The target was an MmcQ/YjbR family DNA-binding protein from Paracoccaceae.

Target sequence: MTDPEELYERLATAFLARPRVSKGKMLASEALRIDGKSFAYLSEAGLVLKLPEPMAAGLVDEMRATPLEVGKRVMREWVVIPAADRDHWESLMSDAMDFVGERRKS

Starting minibinder sequence: GLSKVEYKELLMYYAQFVHFSLLAAKDGKKLKVSEEIRKELEEVRKHIPSEILDKVVELLKKKGKEKGEFADVDVDDVLDEVLEKFGLN

Folding the sequences together gives this model.
């Protein structure tokens, strides 16, 4: 089983090879971005992803994620996927990239 | 000077910082400002006029009031609106 930080770095490198994907600073961390909008970053608690609210809620209900919390507030479209579920990181990162990249209305 | 991409990246950083700060403030807390964050905020303020940064804050607060919850505000929408207003998109 690959170390979580090493796995994230390998996945991030692969995503950065895609068109429209870049990296950028997010507070003291570094996030993957699609069209300049953040969709994924690694935290001490796990992989943080921006996903559609129904999907995020489903993962939390299945005990496969926890909501991202800022103070006492829960971010409805952000979840934390723990390292124990890292076999699912790649597919969920792809879902996050597609979700954020498809929200272009203007 | 900065490229359009670099300008947008600094503005996005600032918008995220303000959004997280407003979320923390709603809970009576302050966002911890590490040395890394302080340095990046200095880069933002060095390159982006205060008028534009003030608009980011204004729009985040406005949308938070309209939605009734700052966690429901999408920072990406705020960024797009600011960029359009100042012809930076």

Nothing was measured in an assay; all structures and effects on binding are model predictions.

The first variant combined the binder mutations E9D and D27S and was predicted to be damaging, leaving the starting design as the incumbent. In binder helix 1, E9 had only grazed target K23 and R33, whereas D27 had formed a salt bridge with target R73 and a hydrogen bond to the backbone of target K72. The variant could not be placed reliably. Loss of the D27 charge was a plausible cause, although neither mutation was tested alone.

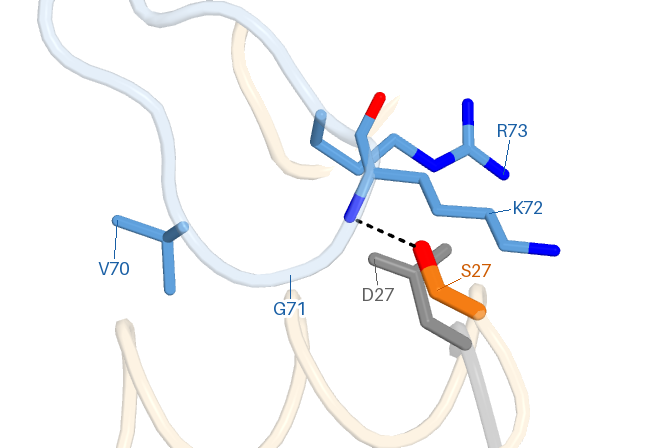
D27S beside target V70, G71, K72 and R73, with the old side chain gray, the new one orange and target residues blue. Throughout, dashed lines are the polar contacts of just the one model drawn; only those that persist from model to model count as bonds in the text.

F20L, also in helix 1, left predicted binding essentially unchanged and was not kept. The phenylalanine had rested against target M26, L27 and V70. Leucine still reached the latter two, suggesting that a smaller hydrophobic side chain covered this patch adequately.

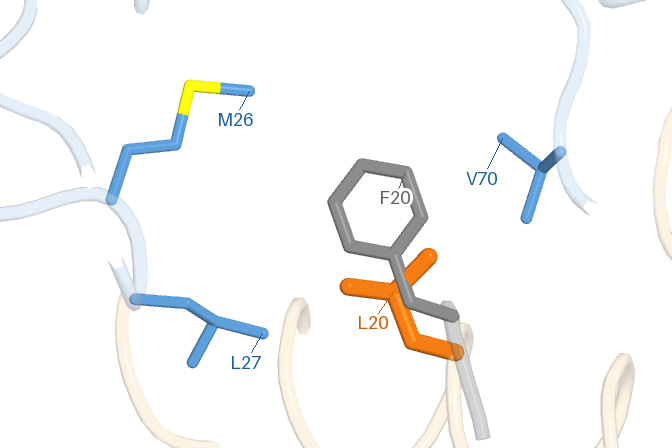
F20L with target M26, L27 and V70.

D27S together with E69K was strongly disfavored by the calculation. Binder D27 and the loop residue E69 had both formed salt bridges with target R73. No dependable binding mode emerged, but removing one negative charge and reversing another would probably leave the arginine poorly compensated.

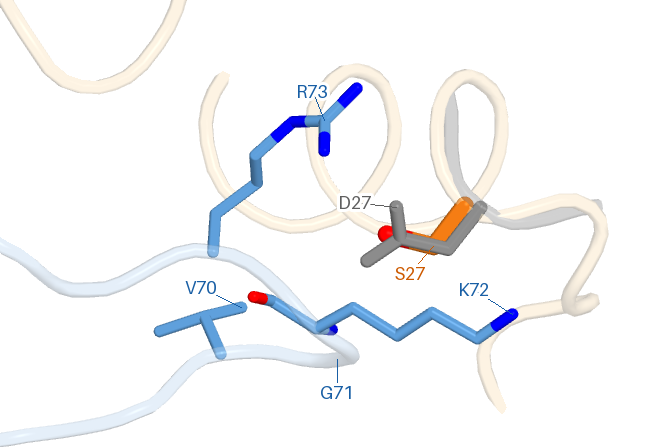
D27S, overlaid on the incumbent's pose, near target V70, G71, K72 and R73.

The pair F20H and K26E was predicted to be tolerated, without displacing the incumbent. Histidine kept the contacts with target L27 and V70 but not M26. Binder K26 had lain against target R73, and E26 added a salt bridge there while binder E69 lost its own, so one ion pair may simply have replaced another.

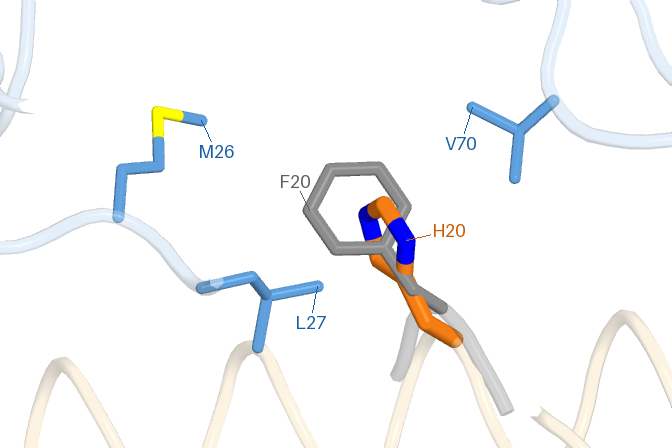
F20H with target M26, L27 and V70.

D76W, in helix 4, was expected to hurt severely. The aspartate had contacted target K37 and paired with the charge of target K50. The variant's placement was uncertain, but a bulky, neutral indole seemed a poor substitute for a small acid between lysines.

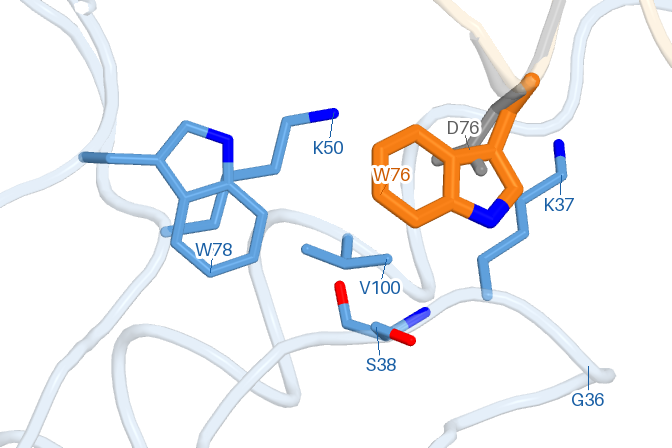
D76W, overlaid on the incumbent's pose, near target K37, K50, W78 and V100.

With L79F, further along helix 4, the modelled interface improved greatly, and this variant became the incumbent. Leucine had made no persistent target contact, whereas phenylalanine lay against target G36 and K37. Binder Q16 also gained a hydrogen bond to target R33. The flat ring probably suited the exposed backbone at the glycine and the aliphatic stem of the lysine.

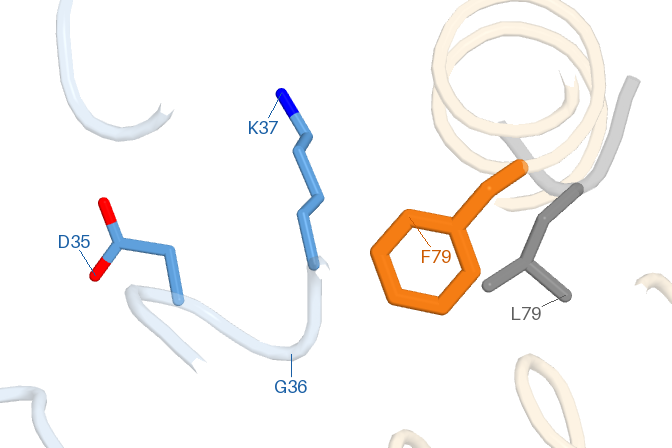
L79F with target D35, G36 and K37.

On this background, M12W in helix 1 sharply reduced predicted binding. Methionine had contacted target R33 and K37; tryptophan spread across target M26, G36, K37 and S38. Although binder E9 and L23 gained contacts, binder Q16 lost hydrogen bonds to target R33 and S38, and binder F79 lost its contact with target G36. The large ring apparently made its contacts at the expense of more useful ones nearby.

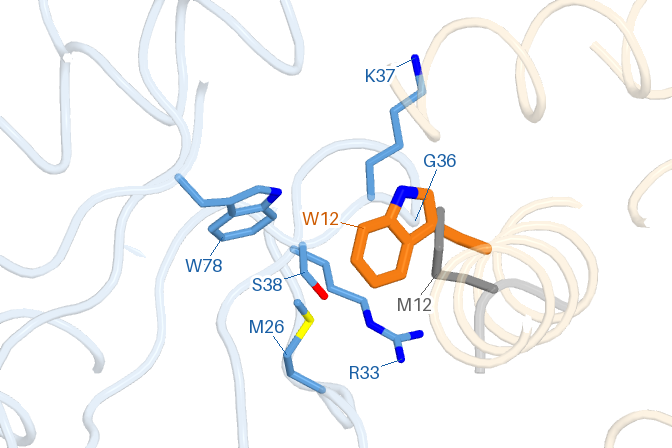
M12W among target M26, R33, G36, K37, S38 and W78.

Y13L was predicted to be highly damaging. This helix 1 tyrosine had covered target K25, M26 and L27 and hydrogen-bonded to the L27 backbone, while leucine only skimmed the surface. Binder Q16 lost its bond to target R33, and the salt bridge with target K25 shifted from binder E40 to E36. Both the ring's breadth and its hydroxyl may have mattered.

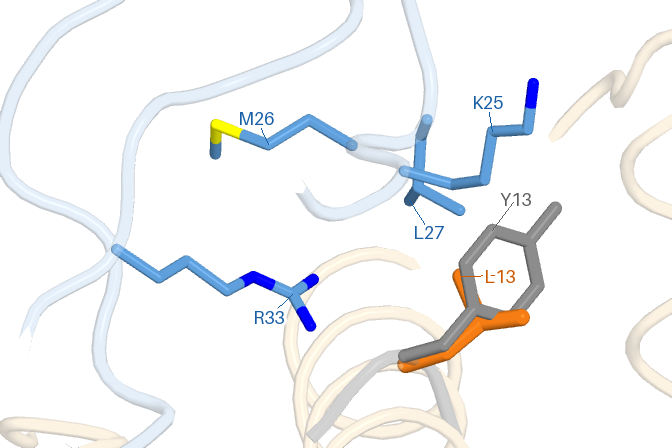
Y13L with target K25, M26, L27 and R33.

The calculation also strongly disfavored M12Q with D27L. These mutations made the side chain against target R33 and K37 more polar and removed an acidic partner of target R73. Either could have been responsible, and the complex was too uncertain for new contacts to be assigned.

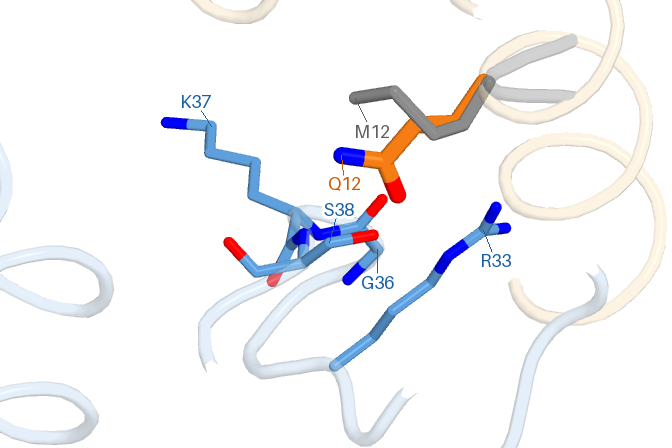
M12Q, overlaid on the incumbent's pose, near target R33, G36, K37 and S38.

Combining M12R with F20L greatly reduced predicted binding and yielded no trustworthy complex. Because F20L alone had been tolerated in the starting design, suspicion fell on the arginine, which would bring positive charge to where methionine had met target R33 and K37.

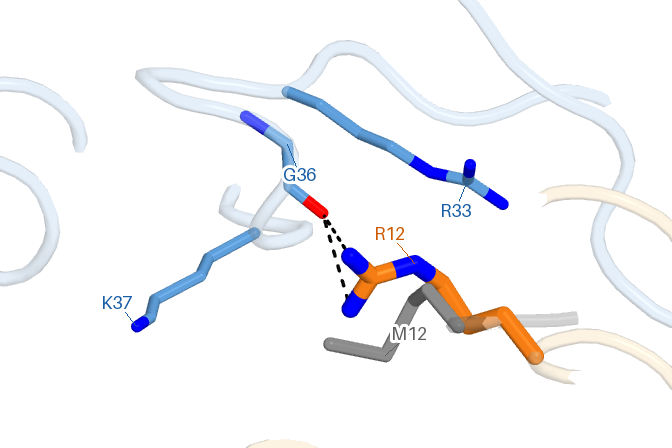
M12R with target R33, G36 and K37.

D76T was expected to hurt substantially, and the binder's position could not be resolved. Threonine is close to aspartate in size but cannot form its salt bridge with target K50. Taken with D76W, this pointed to lost charge, rather than bulk alone, as the problem.

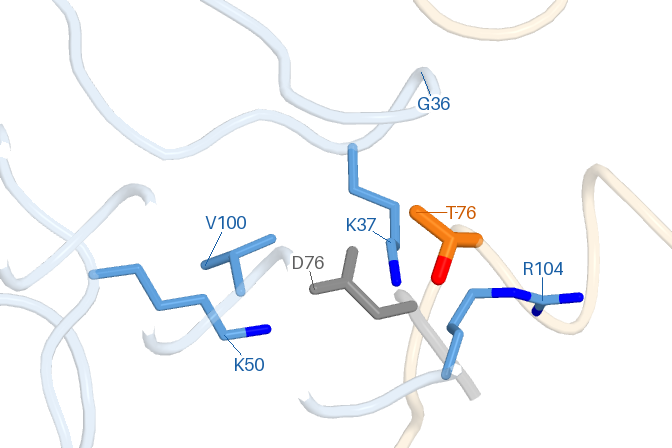
D76T with target G36, K37, K50, V100 and R104.

E9N with K29E was predicted to be advantageous, and both joined L79F in the incumbent. Binder E9 had made a backbone hydrogen bond to target R33; N9 bonded to both R33 and the backbone of target K23, consistent with an amide's ability to donate and accept hydrogen bonds. Binder loop position 29 made no lasting contact before or after, although its charge reversal might have suited the basic site at longer range. The two contributions were not separated.

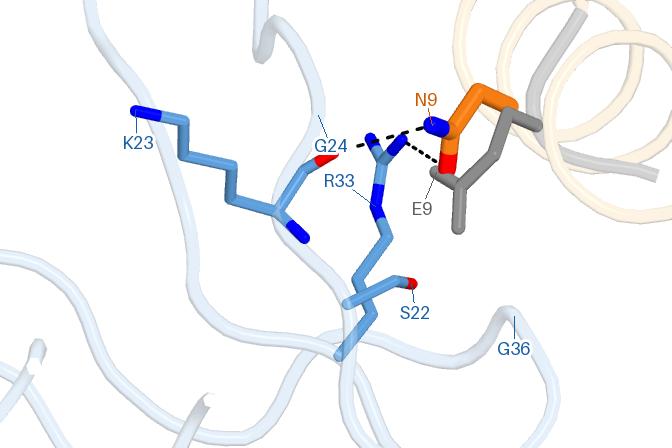
E9N with target S22, K23, G24, R33 and G36.

Q16E and A24Y, both in helix 1, were together favored by the calculation and carried forward. E16 stayed against target M26, exchanged the hydrogen bond to target R33 for a salt bridge, and hydrogen-bonded to target S38. Y24 reached target V70 and G71, where alanine had made no stable contact. Elsewhere, binder Y13 regained its bond to the backbone of target L27, binder L23 and E36 gained packing, and binder D80 lost some. Either charge pairing or wider coverage could have accounted for the benefit.

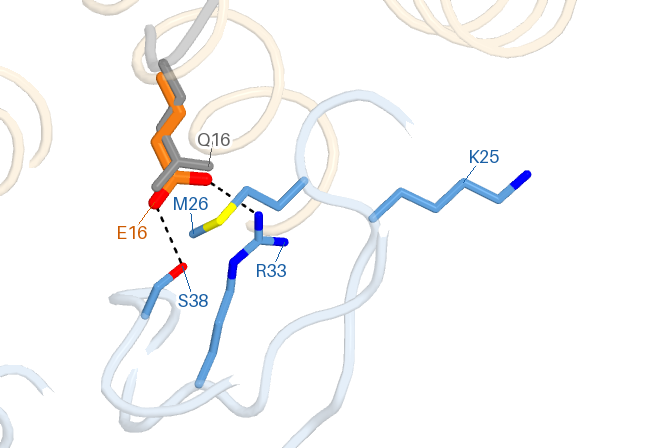
Q16E with target K25, M26, R33 and S38.

Predicted binding was about the same with E69N, so the incumbent stood. A hydrogen bond replaced the salt bridge and packing with target R73, which also lost its contact with binder A71. A neutral polar partner may have sufficed because binder D27 still supplied a countercharge.

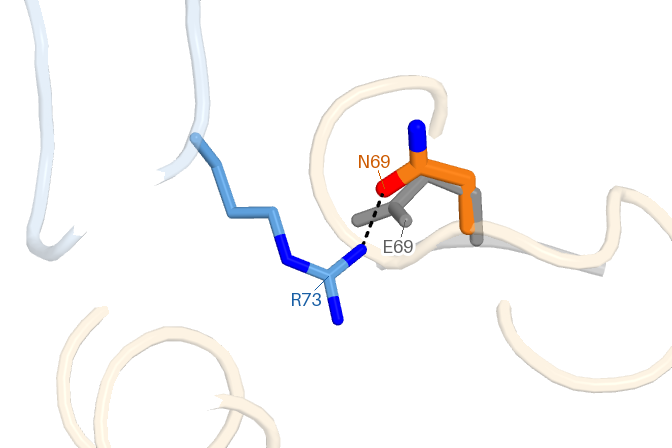
E69N with target R73.

When Y13N was paired with S34I, the modelled interface deteriorated. Asparagine hydrogen-bonded to target R33 but gave up the tyrosine's contacts along target K25, M26 and L27. Binder loop position 34 lost a marginal contact with target A28, and binder E36 and I37 no longer lay against that alanine. Given Y13L, loss of the tyrosine was the likelier cause, though S34I could have contributed.

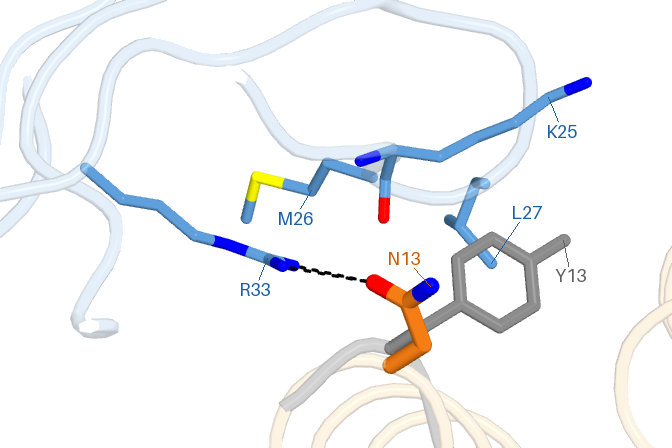
Y13N with target K25, M26, L27 and R33.

K26Y with S34V was predicted to be neutral and was not adopted. Tyrosine lay against target R73 as lysine had, and valine, like serine, only brushed target A28. Binder F20 gained a contact with target M26, without evident benefit.

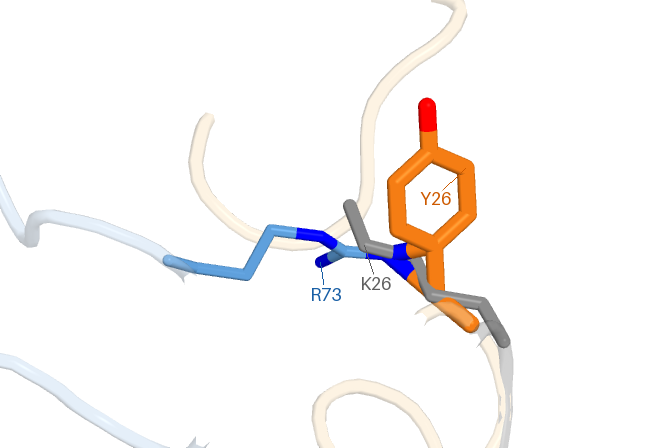
K26Y with target R73.

The best design overall carried E9N, Q16E, A24Y, K29E and L79F. Its interface was modelled with confidence, and its predicted binding was greatly improved over the start.

Final sequence: GLSKVEYKNLLMYYAEFVHFSLLYAKDGEKLKVSEEIRKELEEVRKHIPSEILDKVVELLKKKGKEKGEFADVDVDDVFDEVLEKFGLN

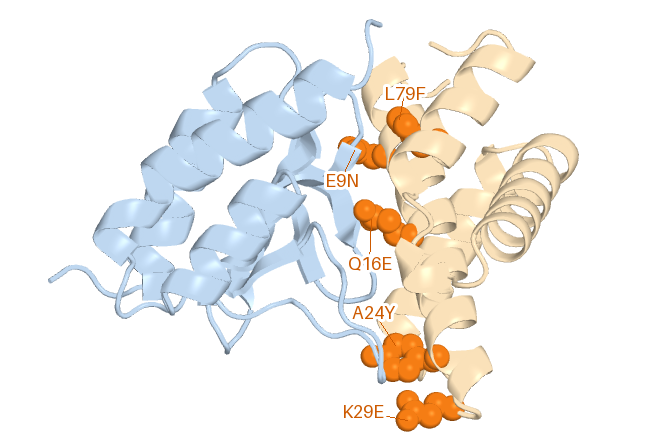
The final complex, with the target pale blue, the binder pale orange and side chains that differ from the start as orange spheres.

Overall, the predictions favored a binder that met this target's lysines and arginines with acids and covered the surface between them with nonpolar side chains. The main ion pairs appeared to be binder D76 with target K50 and, on evidence from double mutations only, binder D27 with target R73 and binder E16 with target R33. Packing was best served by tyrosine at binder position 13 along target K25 to L27, flexible methionine at 12 against target R33 and K37, and phenylalanine at 79 over target G36 and K37. An amide at binder position 9 and an aromatic ring at 24 each belonged to a favored pair, while 20, 26 and 69 allowed some variation. The calculations argued against neutralizing binder D76 or D27, replacing Y13 with a smaller residue, or putting a bulky ring, and probably a polar or positive side chain, at position 12.